The target is a thioredoxin-like fold domain-containing protein, or possibly one domain of it.

Target sequence: MSEESEKYEIIMLTQDGCGHCANAKNILKEKIDSGKIIVMDVIKDNQALDLANKYNVRGVPAIILKDKVTQLTESCELSLDGSKIVCKDKEVKL

Starting nanobody (VHH), numbered sequentially along the chain: EVQLVESGGGVVQPGGSLRLSCAASGSGRGFDISAWYRQAPGKQRELVALIDDNGNTESADSVKGRFTISRVNAKDTVYLQMNSLRPEDTALYYCYMSSDRSPIIEFYWGQGTLVTVSS

Predicted starting complex, target first:
């Protein structure tokens, strides 16, 4: 995991049965297993559903990115190859 | 644009039955997962039942044996048959559907239909 990503708490919102989510989980397996990326299911986890509603997330897989210092939180997209998180005004290398 | 419209809510006595319907309007694109959620006053929203694109179903333990989810793909309609209703089933019931829009799955919500089980 890059130094850039260490600044953030990273939640990946997913849905069971989603092929795109399964691919993302596979690519990011080491980071998920180590606890560096937390995976939540928008169908089964109320917390994930609340995050999706709060940040107007309409599709999965999606990223909730929280700055550890400022606590500023935003929704972002995962790049197709899983190498970076793409937000409105920034990218975060994984 | 896809809109989900729930219907079938109402007031019913304990032990009664209701059938909720959720219809997707707009261009049909097949749905992967459909589900029903509920939210009682002062409580968090909870998943009640889901049905996947293969027709497999799951239900919350609190409603197993009493509620059955089903889907009619030709009409893009999802049903929740609710039997043996109890006062604790009183809630606003929401419909959920997801659609594959590669490279993401998009999901949609209804506005809810109220079920009141009078005690």
């Amino acid at each position: 995991m890059s130094e850039e990503s260490e600044k953030y708490e990273i939640i990946m919102l997913t849905q069971d049965g989603c092929g795109h989510c399964a691919n993302a989980k596979n690519i990011l397996k080491e980071k998920i297993d180590s606890g560096k990326i937390i995976v939540m299911d928008v169908i089964k986890d109320n917390q994930a559903l609340d995050l999706a509603n709060k940040y107007n997330v309409r599709g999965v897989p999606a990223i909730i990115l929280k700055d550890k210092v400022t606590q500023l939180t935003e929704s972002c997209e995962l790049s197709l190859d899983g190498s970076k998180i793409v937000c409105k005004d920034k990218e975060v290398k994984l | 644009e896809v809109q989900l419209v729930e219907s079938g809510g109402g007031v019913v006595q304990p032990g009664g039955s209701l059938r909720l319907s959720c219809a997707a309007s707009g261009s049909g694109r097949g749905f992967d997962i459909s589900a029903w959620y509920r939210q009682a006053p002062g409580k968090q929203r909870e998943l009640v039942a889901l049905i996947d694109d293969n027709g497999n179903t799951e239900s919350a333990d609190s409603v197993k044996g009493r509620f059955t989810i089903s889907r009619v793909n030709a009409k893009d309609t999802v049903y929740l048959q609710m039997n043996s209703l109890r006062p604790e089933d009183t809630a606003l019931y929401y419909c959920y559907m997801s659609s594959d829009r590669s490279p993401i799955i998009e999901f949609y919500w209804g506005q809810g239909t109220l079920v009141t089980v009078s005690s």

All structures and binding outcomes described here are computational predictions, not measurements.

## Design 1: D32V

Problem: How does the starting nanobody fare with D32V in CDR1?

Solution: The variant is superior by the score and becomes the template, the best design so far and the base for further replacements. D32 has no stable contact with the target, while V32 grazes target Q15 and G17. An uncharged side chain may sit more easily at this edge, enough to outweigh the loss of a backbone hydrogen bond from binder P103 to target H20.

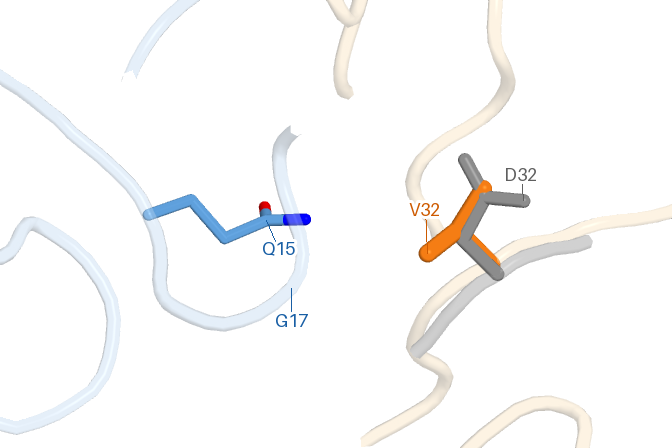
D32V near target Q15 and G17, with the old side chain in gray, the new one in orange and target residues in blue. In every panel, a dashed line is a polar contact in that particular model; some don't hold up in repeat predictions, and the text doesn't count them.

## Design 2: Y108R

Problem: What does Y108R in CDR3 do?

Solution: The score is about level, and the template stays. Y108 makes no lasting target contact, and R108 brings a positive charge near the equally positive target R58. Any repulsion seems to cost little, perhaps because both long side chains can move.

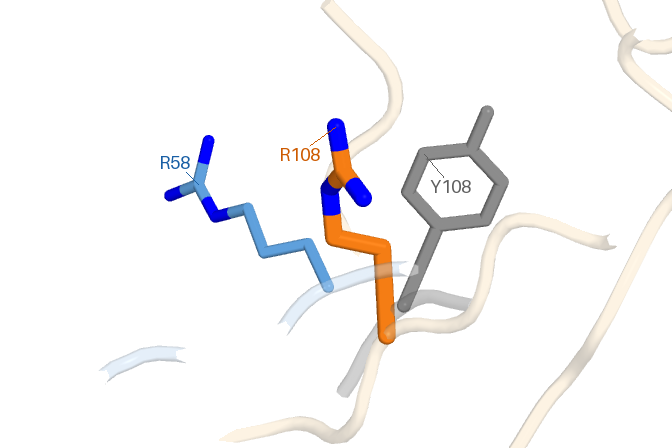
Y108R with target R58.

## Design 3: I104E

Problem: What follows from I104E in CDR3?

Solution: This design is inferior by the score, so I104 is kept. The isoleucine packs against target V60, whereas the glutamate variant cannot be placed reliably on the target. A charged group is probably a poor partner for that nonpolar side chain.

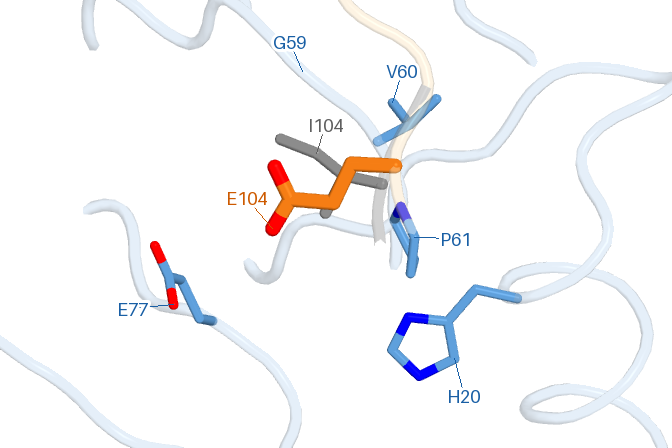
I104E with target H20, G59, V60, P61 and E77.

## Design 4: S98L

Problem: How does S98L in CDR3 compare with the template?

Solution: It is far inferior by the score and is dropped. S98 hydrogen-bonds to target Q15, and with leucine the predicted binding mode becomes uncertain. Leucine has no hydroxyl to make that bond and needs more room, either of which could explain the result.

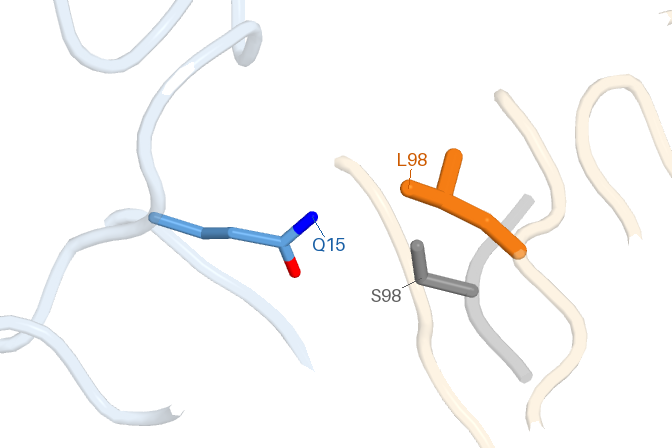
S98L with target Q15.

## Design 5: F107D

Problem: What happens with F107D in CDR3?

Solution: By the score the variant is far inferior, and the template stands. F107 lies against target V57, R58 and G59, and its backbone hydrogen-bonds to the backbone of R58. The aspartate variant yields no dependable structure of the complex. Although target R58 is positive, this position appears to need nonpolar packing more than an opposite charge.

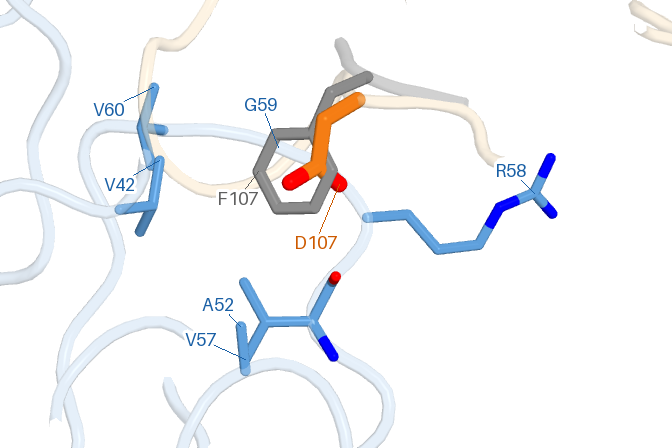
F107D laid onto the earlier design's pose, with target V42, A52, V57, R58, G59 and V60.

## Design 6: I105L

Problem: What is the effect of I105L in CDR3?

Solution: The result is superior by the score, and L105 is carried forward. Both residues pack against target C18 and V60 and form a backbone-to-backbone hydrogen bond with V60. Leucine, which branches farther from the backbone, also reaches target Q15. That fit may outweigh two framework losses: binder Y37 no longer packs against target I43, and binder R45 loses its backbone hydrogen bond to target N46.

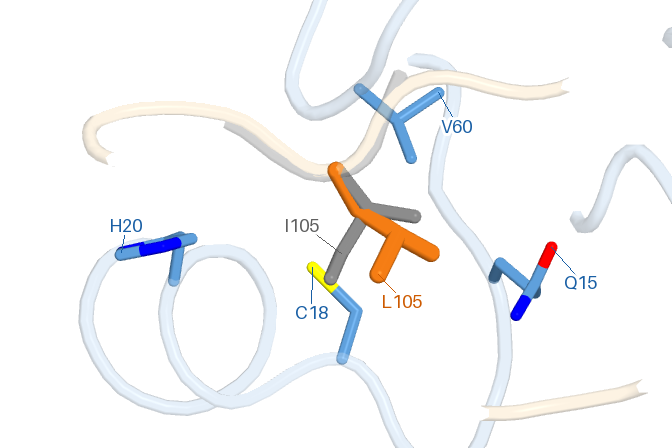
I105L with target Q15, C18, H20 and V60.

## Design 7: Y96R, D100N, I104T

Problem: How do Y96R, D100N and I104T, all in CDR3, fare together?

Solution: The combination is comparable by the score and is not adopted. R96 keeps the tyrosine's hydrogen bond to target Q15 but not its packing against I43. N100 loses the aspartate's hydrogen bond to target H20 and only skims G17, C18 and G19, while T104 adds target G59 to the V60 contact.

Elsewhere, binder I33 gains packing against target D16 and I43, and the backbone of binder R101 bonds to target H20. Gains and losses may simply cancel.

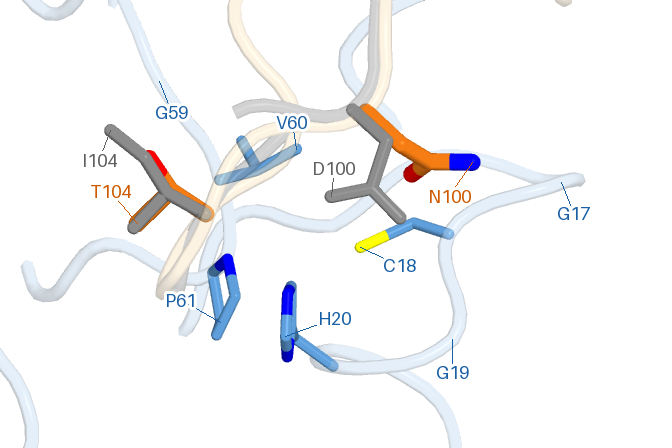
I104T and D100N with target G17, C18, G19, H20, G59, V60 and P61.

## Design 8: L50Y, D100R, F107I

Problem: What comes of L50Y in CDR2 with D100R and F107I in CDR3?

Solution: This set is far inferior by the score and is discarded. Y50 packs against target I43, which leucine only brushed. R100 gives up the hydrogen bond to target H20 and just reaches G17. I107 retains the contacts with target V57 and R58, including the backbone bond, but loses G59.

Binder I33 also gains packing against target I43, and binder Y37 bonds to the backbone of target V42. Added contacts thus do not ensure a higher rank, and no single replacement can be blamed.

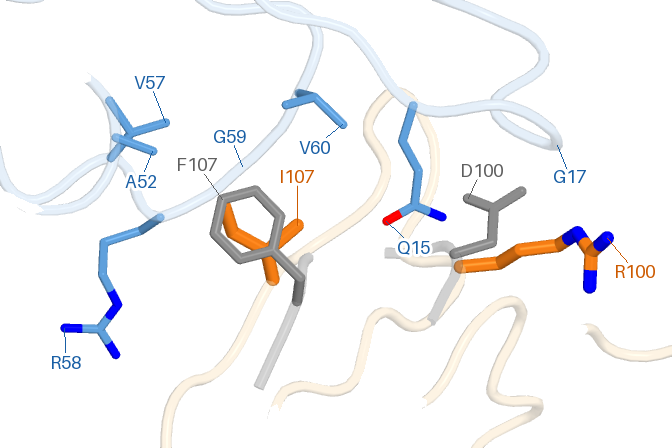
F107I and D100R with target Q15, G17, A52, V57, R58, G59 and V60.

## Design 9: F107L

Problem: How does the template respond to F107L in CDR3?

Solution: The leucine variant is superior by the score and becomes the template. L107 preserves the backbone bond and packing with target R58, and trades the ring's contacts with V57 and G59 for one with V60. A flexible nonpolar side chain may fit this stretch more closely than a flat ring.

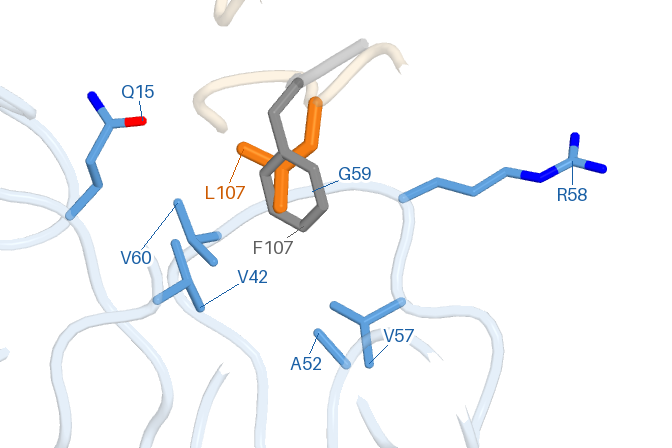
F107L with target Q15, V42, A52, V57, R58, G59 and V60.

## Design 10: L107K

Problem: What does L107K do at the same position?

Solution: Lysine is far inferior by the score, so L107 stays. Leucine rests against target R58 and V60, while the lysine variant has no trustworthy placement. Positive charge beside target R58 could contribute, but aspartate also fared badly here, so the shared cause is more likely charge of either sign at a packing site.

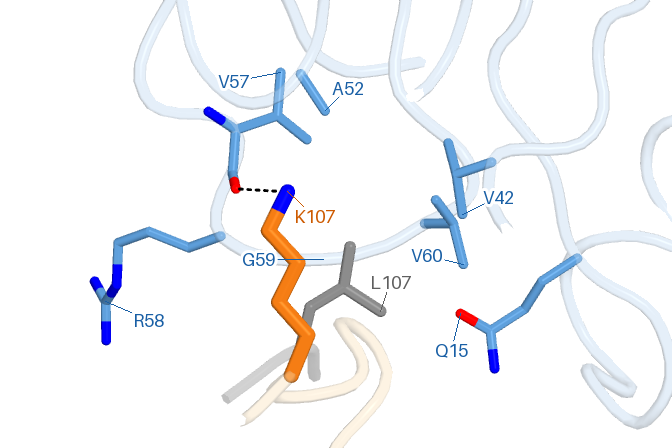
L107K with target Q15, V42, A52, V57, R58, G59 and V60.

## Design 11: Y96L

Problem: How does Y96L in CDR3 fare?

Solution: It is inferior by the score and is not kept. L96 still packs against target I43 but cannot make the tyrosine's hydrogen bond to Q15. Binder L107 also loses its packing against target R58 and V60, and binder Q44 its hydrogen bond to target D50. The tyrosine may help hold the wider interface in place.

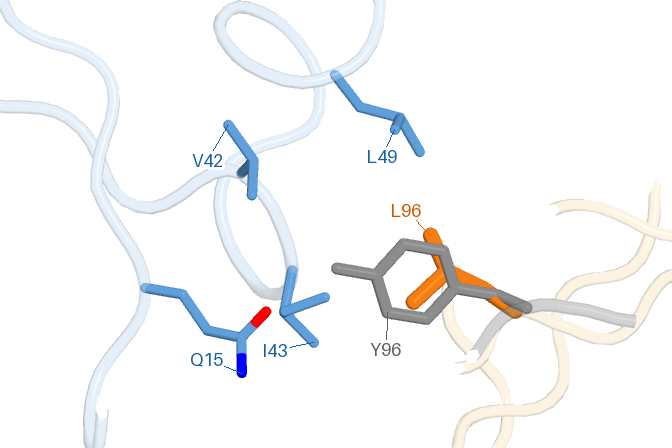
Y96L with target Q15, V42, I43 and L49.

## Design 12: S98D, P103S, L105Y

Problem: What results from combining S98D, P103S and L105Y in CDR3?

Solution: The score marks this design as far inferior, and the template is unchanged. D98 keeps the hydrogen bond to target Q15. In the current template, P103 packs against target L80 and again has a backbone bond to H20, whereas S103 makes only glancing contacts. Y105 retains the backbone bond to target V60 but no longer packs against it, extending instead to G17 and H20 and bonding to the G17 backbone.

New polar contacts form, including a salt bridge from binder E1 to target R58, while binder V32, I33 and Q44 each lose a contact. Reduced nonpolar packing is a plausible cause, though the replacements cannot be separated.

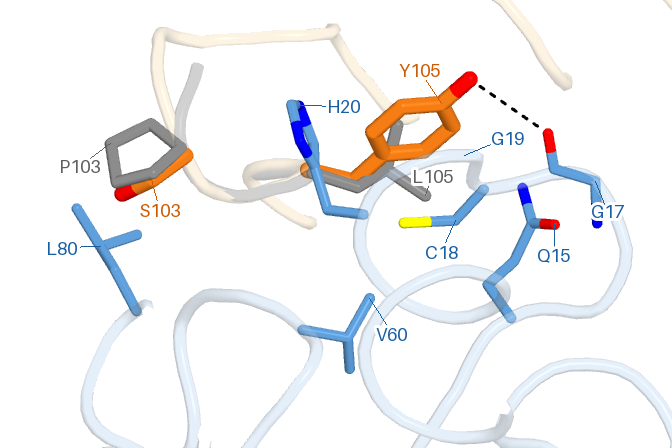
L105Y and P103S with target Q15, G17, C18, G19, H20, V60 and L80.

## Design 13: Y96D, P103L, L105I

Problem: What happens when CDR3 takes Y96D, P103L and L105I?

Solution: Together they are far inferior by the score, and none is retained. The complex is too uncertain for new contacts to be read. Aspartate removes the ring that packs against target I43, leucine alters the loop near target L80, and isoleucine reverses the gain of design 6. Their individual shares are unknown.

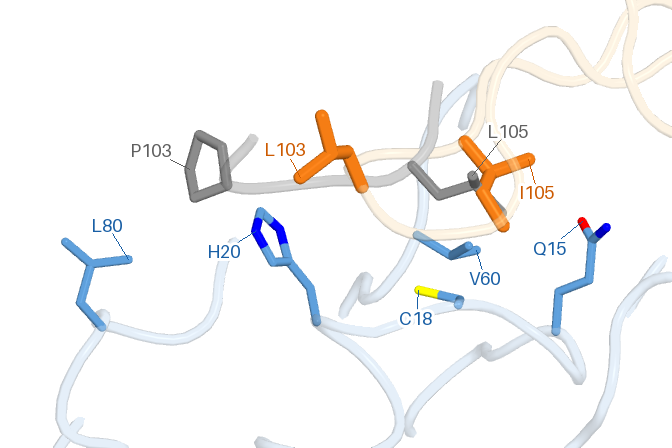
L105I and P103L with target Q15, C18, H20, V60 and L80.

## Design 14: Y96H

Problem: How does Y96H compare with the template?

Solution: Histidine is inferior by the score, and Y96 remains. H96 keeps both the hydrogen bond to target Q15 and the packing against I43, so its own contacts do not explain the drop. The smaller ring may shift the binder: its Y37 moves from target L49 to I43, its Q44 switches from target D50 to N46, and its I33 takes over from V32 at target G17.

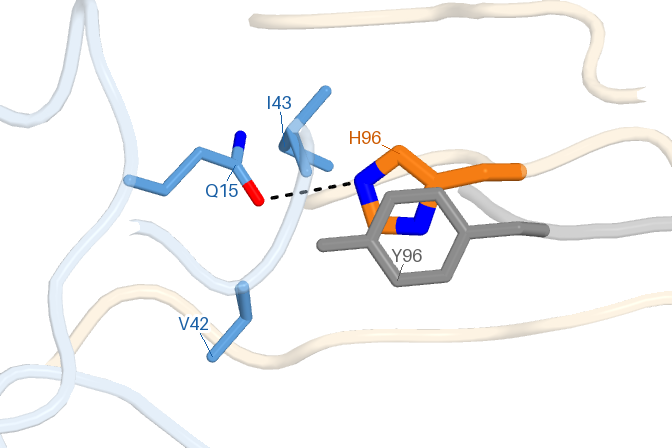
Y96H with target Q15, V42 and I43.

## Design 15: S98N, L105T, L107H

Problem: What do S98N, L105T and L107H do together in CDR3?

Solution: The design is far inferior by the score and is set aside. No reliable pose emerges. Both leucines that pack against target V60 become more polar, and the serine that bonds to target Q15 becomes larger. Any or all of these changes could be responsible.

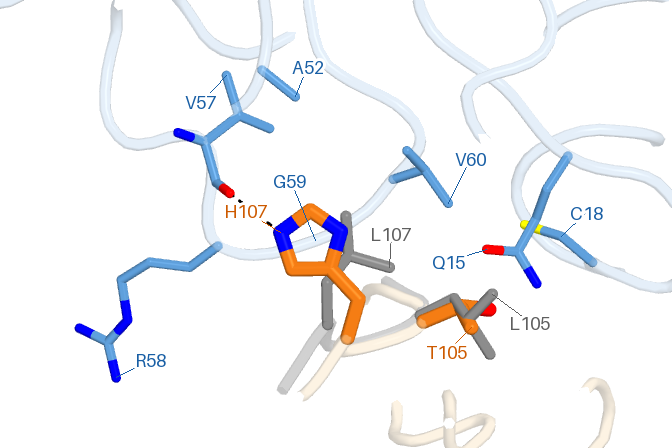
L107H and L105T with target Q15, C18, A52, V57, R58, G59 and V60.

## Design 16: S102V, I104V, L107V

Problem: How does CDR3 fare with S102V, I104V and L107V?

Solution: By the score this trio is far inferior, leaving the template in place. V102 packs against target H20, which serine only grazed, and V104 adds target G59 to its V60 contact. V107 keeps the backbone bond to target R58 but loses leucine's packing against R58 and V60.

Binder V32 and I33 also lose contacts, and the framework shifts toward target I43 and K44. Valine may be too short at 107, but that replacement is not tested alone.

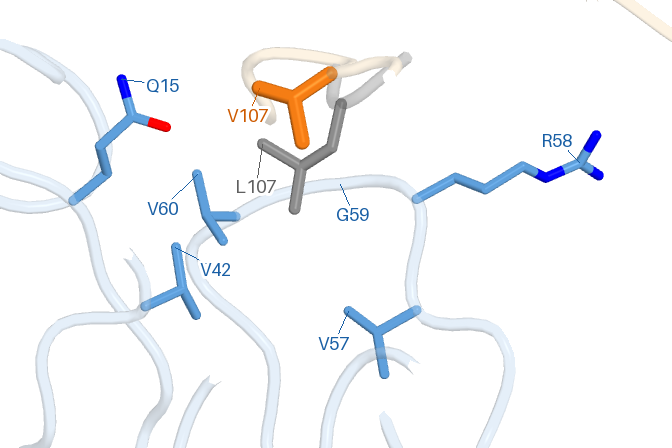
L107V with target Q15, V42, V57, R58, G59 and V60.

## Design 17: R101G, P103V, I104V

Problem: What is the outcome of R101G, P103V and I104V in CDR3?

Solution: This design is superior by the score, and all three replacements enter the template. R101 has no settled target contact, whereas G101 hydrogen-bonds to target H20 through its backbone. V103 keeps proline's packing against target L80, and V104 packs against both G59 and V60. Binder positions 100 and 103 no longer bond to target H20.

Adding glycine and removing proline may let the loop settle more comfortably. The credit belongs to the set, especially as I104V also appears in the far inferior design 16.

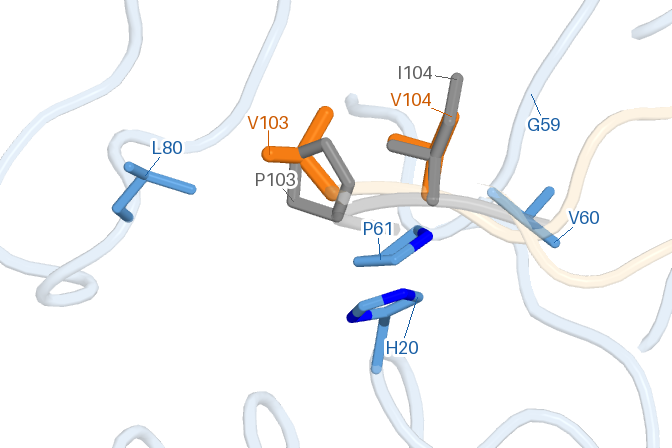
I104V and P103V with target H20, G59, V60, P61 and L80.

## Design 18: Y96W

Problem: What does Y96W do to the template?

Solution: Tryptophan is far inferior by the score, so tyrosine is retained. W96 packs against target I43 but loses the hydrogen bond to Q15. Leucine lost the same bond with a smaller penalty in an earlier template, so the bulk of the double ring may add to the cost.

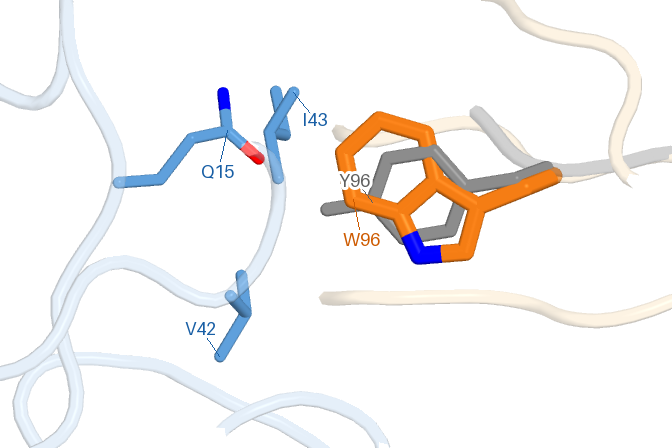
Y96W with target Q15, V42 and I43.

## Design 19: D100E

Problem: What is the effect of D100E in CDR3?

Solution: The two designs are about equal by the score, and D100 stays. In this template the aspartate has no stable target contact, while the longer glutamate both bonds to and packs against target H20. Binder E58 meanwhile loses its salt bridge to target K44, which may offset the gain.

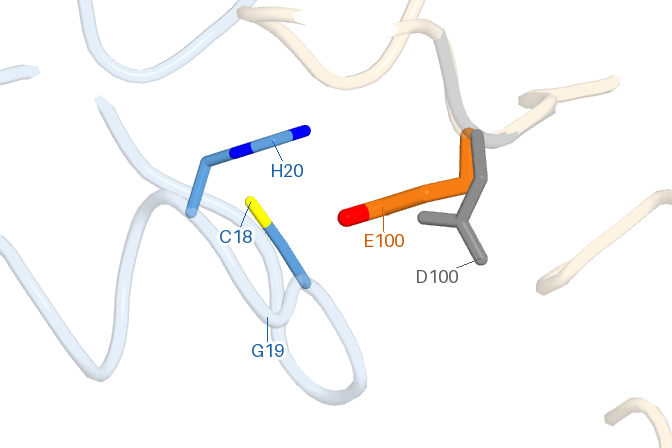
D100E with target C18, G19 and H20.

## The resulting nanobody

The best design overall is design 17, which carries D32V, R101G, P103V, I104V, I105L and F107L. It is far superior to the starting nanobody by the score, and its interface is predicted with confidence.

Final sequence: EVQLVESGGGVVQPGGSLRLSCAASGSGRGFVISAWYRQAPGKQRELVALIDDNGNTESADSVKGRFTISRVNAKDTVYLQMNSLRPEDTALYYCYMSSDGSVVLELYWGQGTLVTVSS

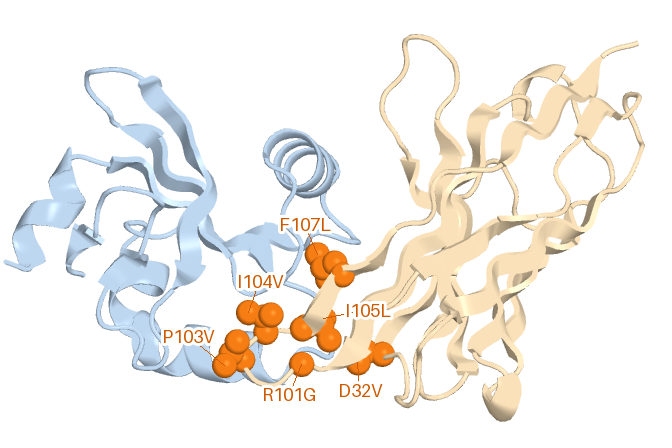
The whole final complex, with the target in pale blue, the binder in pale orange and side chains that differ from the start as orange spheres.

## What this target wants from a binder

The predictions favor a CDR3 that runs along target R58 to V60, held by backbone hydrogen bonds from binder positions 105 and 107. Leucine is the preferred side chain at both among those tried. Nonpolar residues at binder 103 and 104 cover target L80, G59 and V60, and are favored as valines together with G101, whose backbone bonds to target H20.

Target Q15 is the main polar anchor. The predictions favor a small hydrogen-bonding serine at binder 98 and a tyrosine at 96, which also packs against target I43. Around this core, binder V32 and I33 supply nonpolar contacts with target G17, Q15 and I43. Framework Y37, R45 and W109 pack against target L49, while binder Q44 and E58 pair with target D50 and K44.

The predictions disfavor glutamate at binder 104, charge of either sign at 107, leucine at 98, and leucine, histidine or tryptophan at 96. Binder positions 100 and 108 appear more tolerant. Extra contacts at the margins are not expected to improve binding when they come at the expense of the central packing or the bonds to target Q15.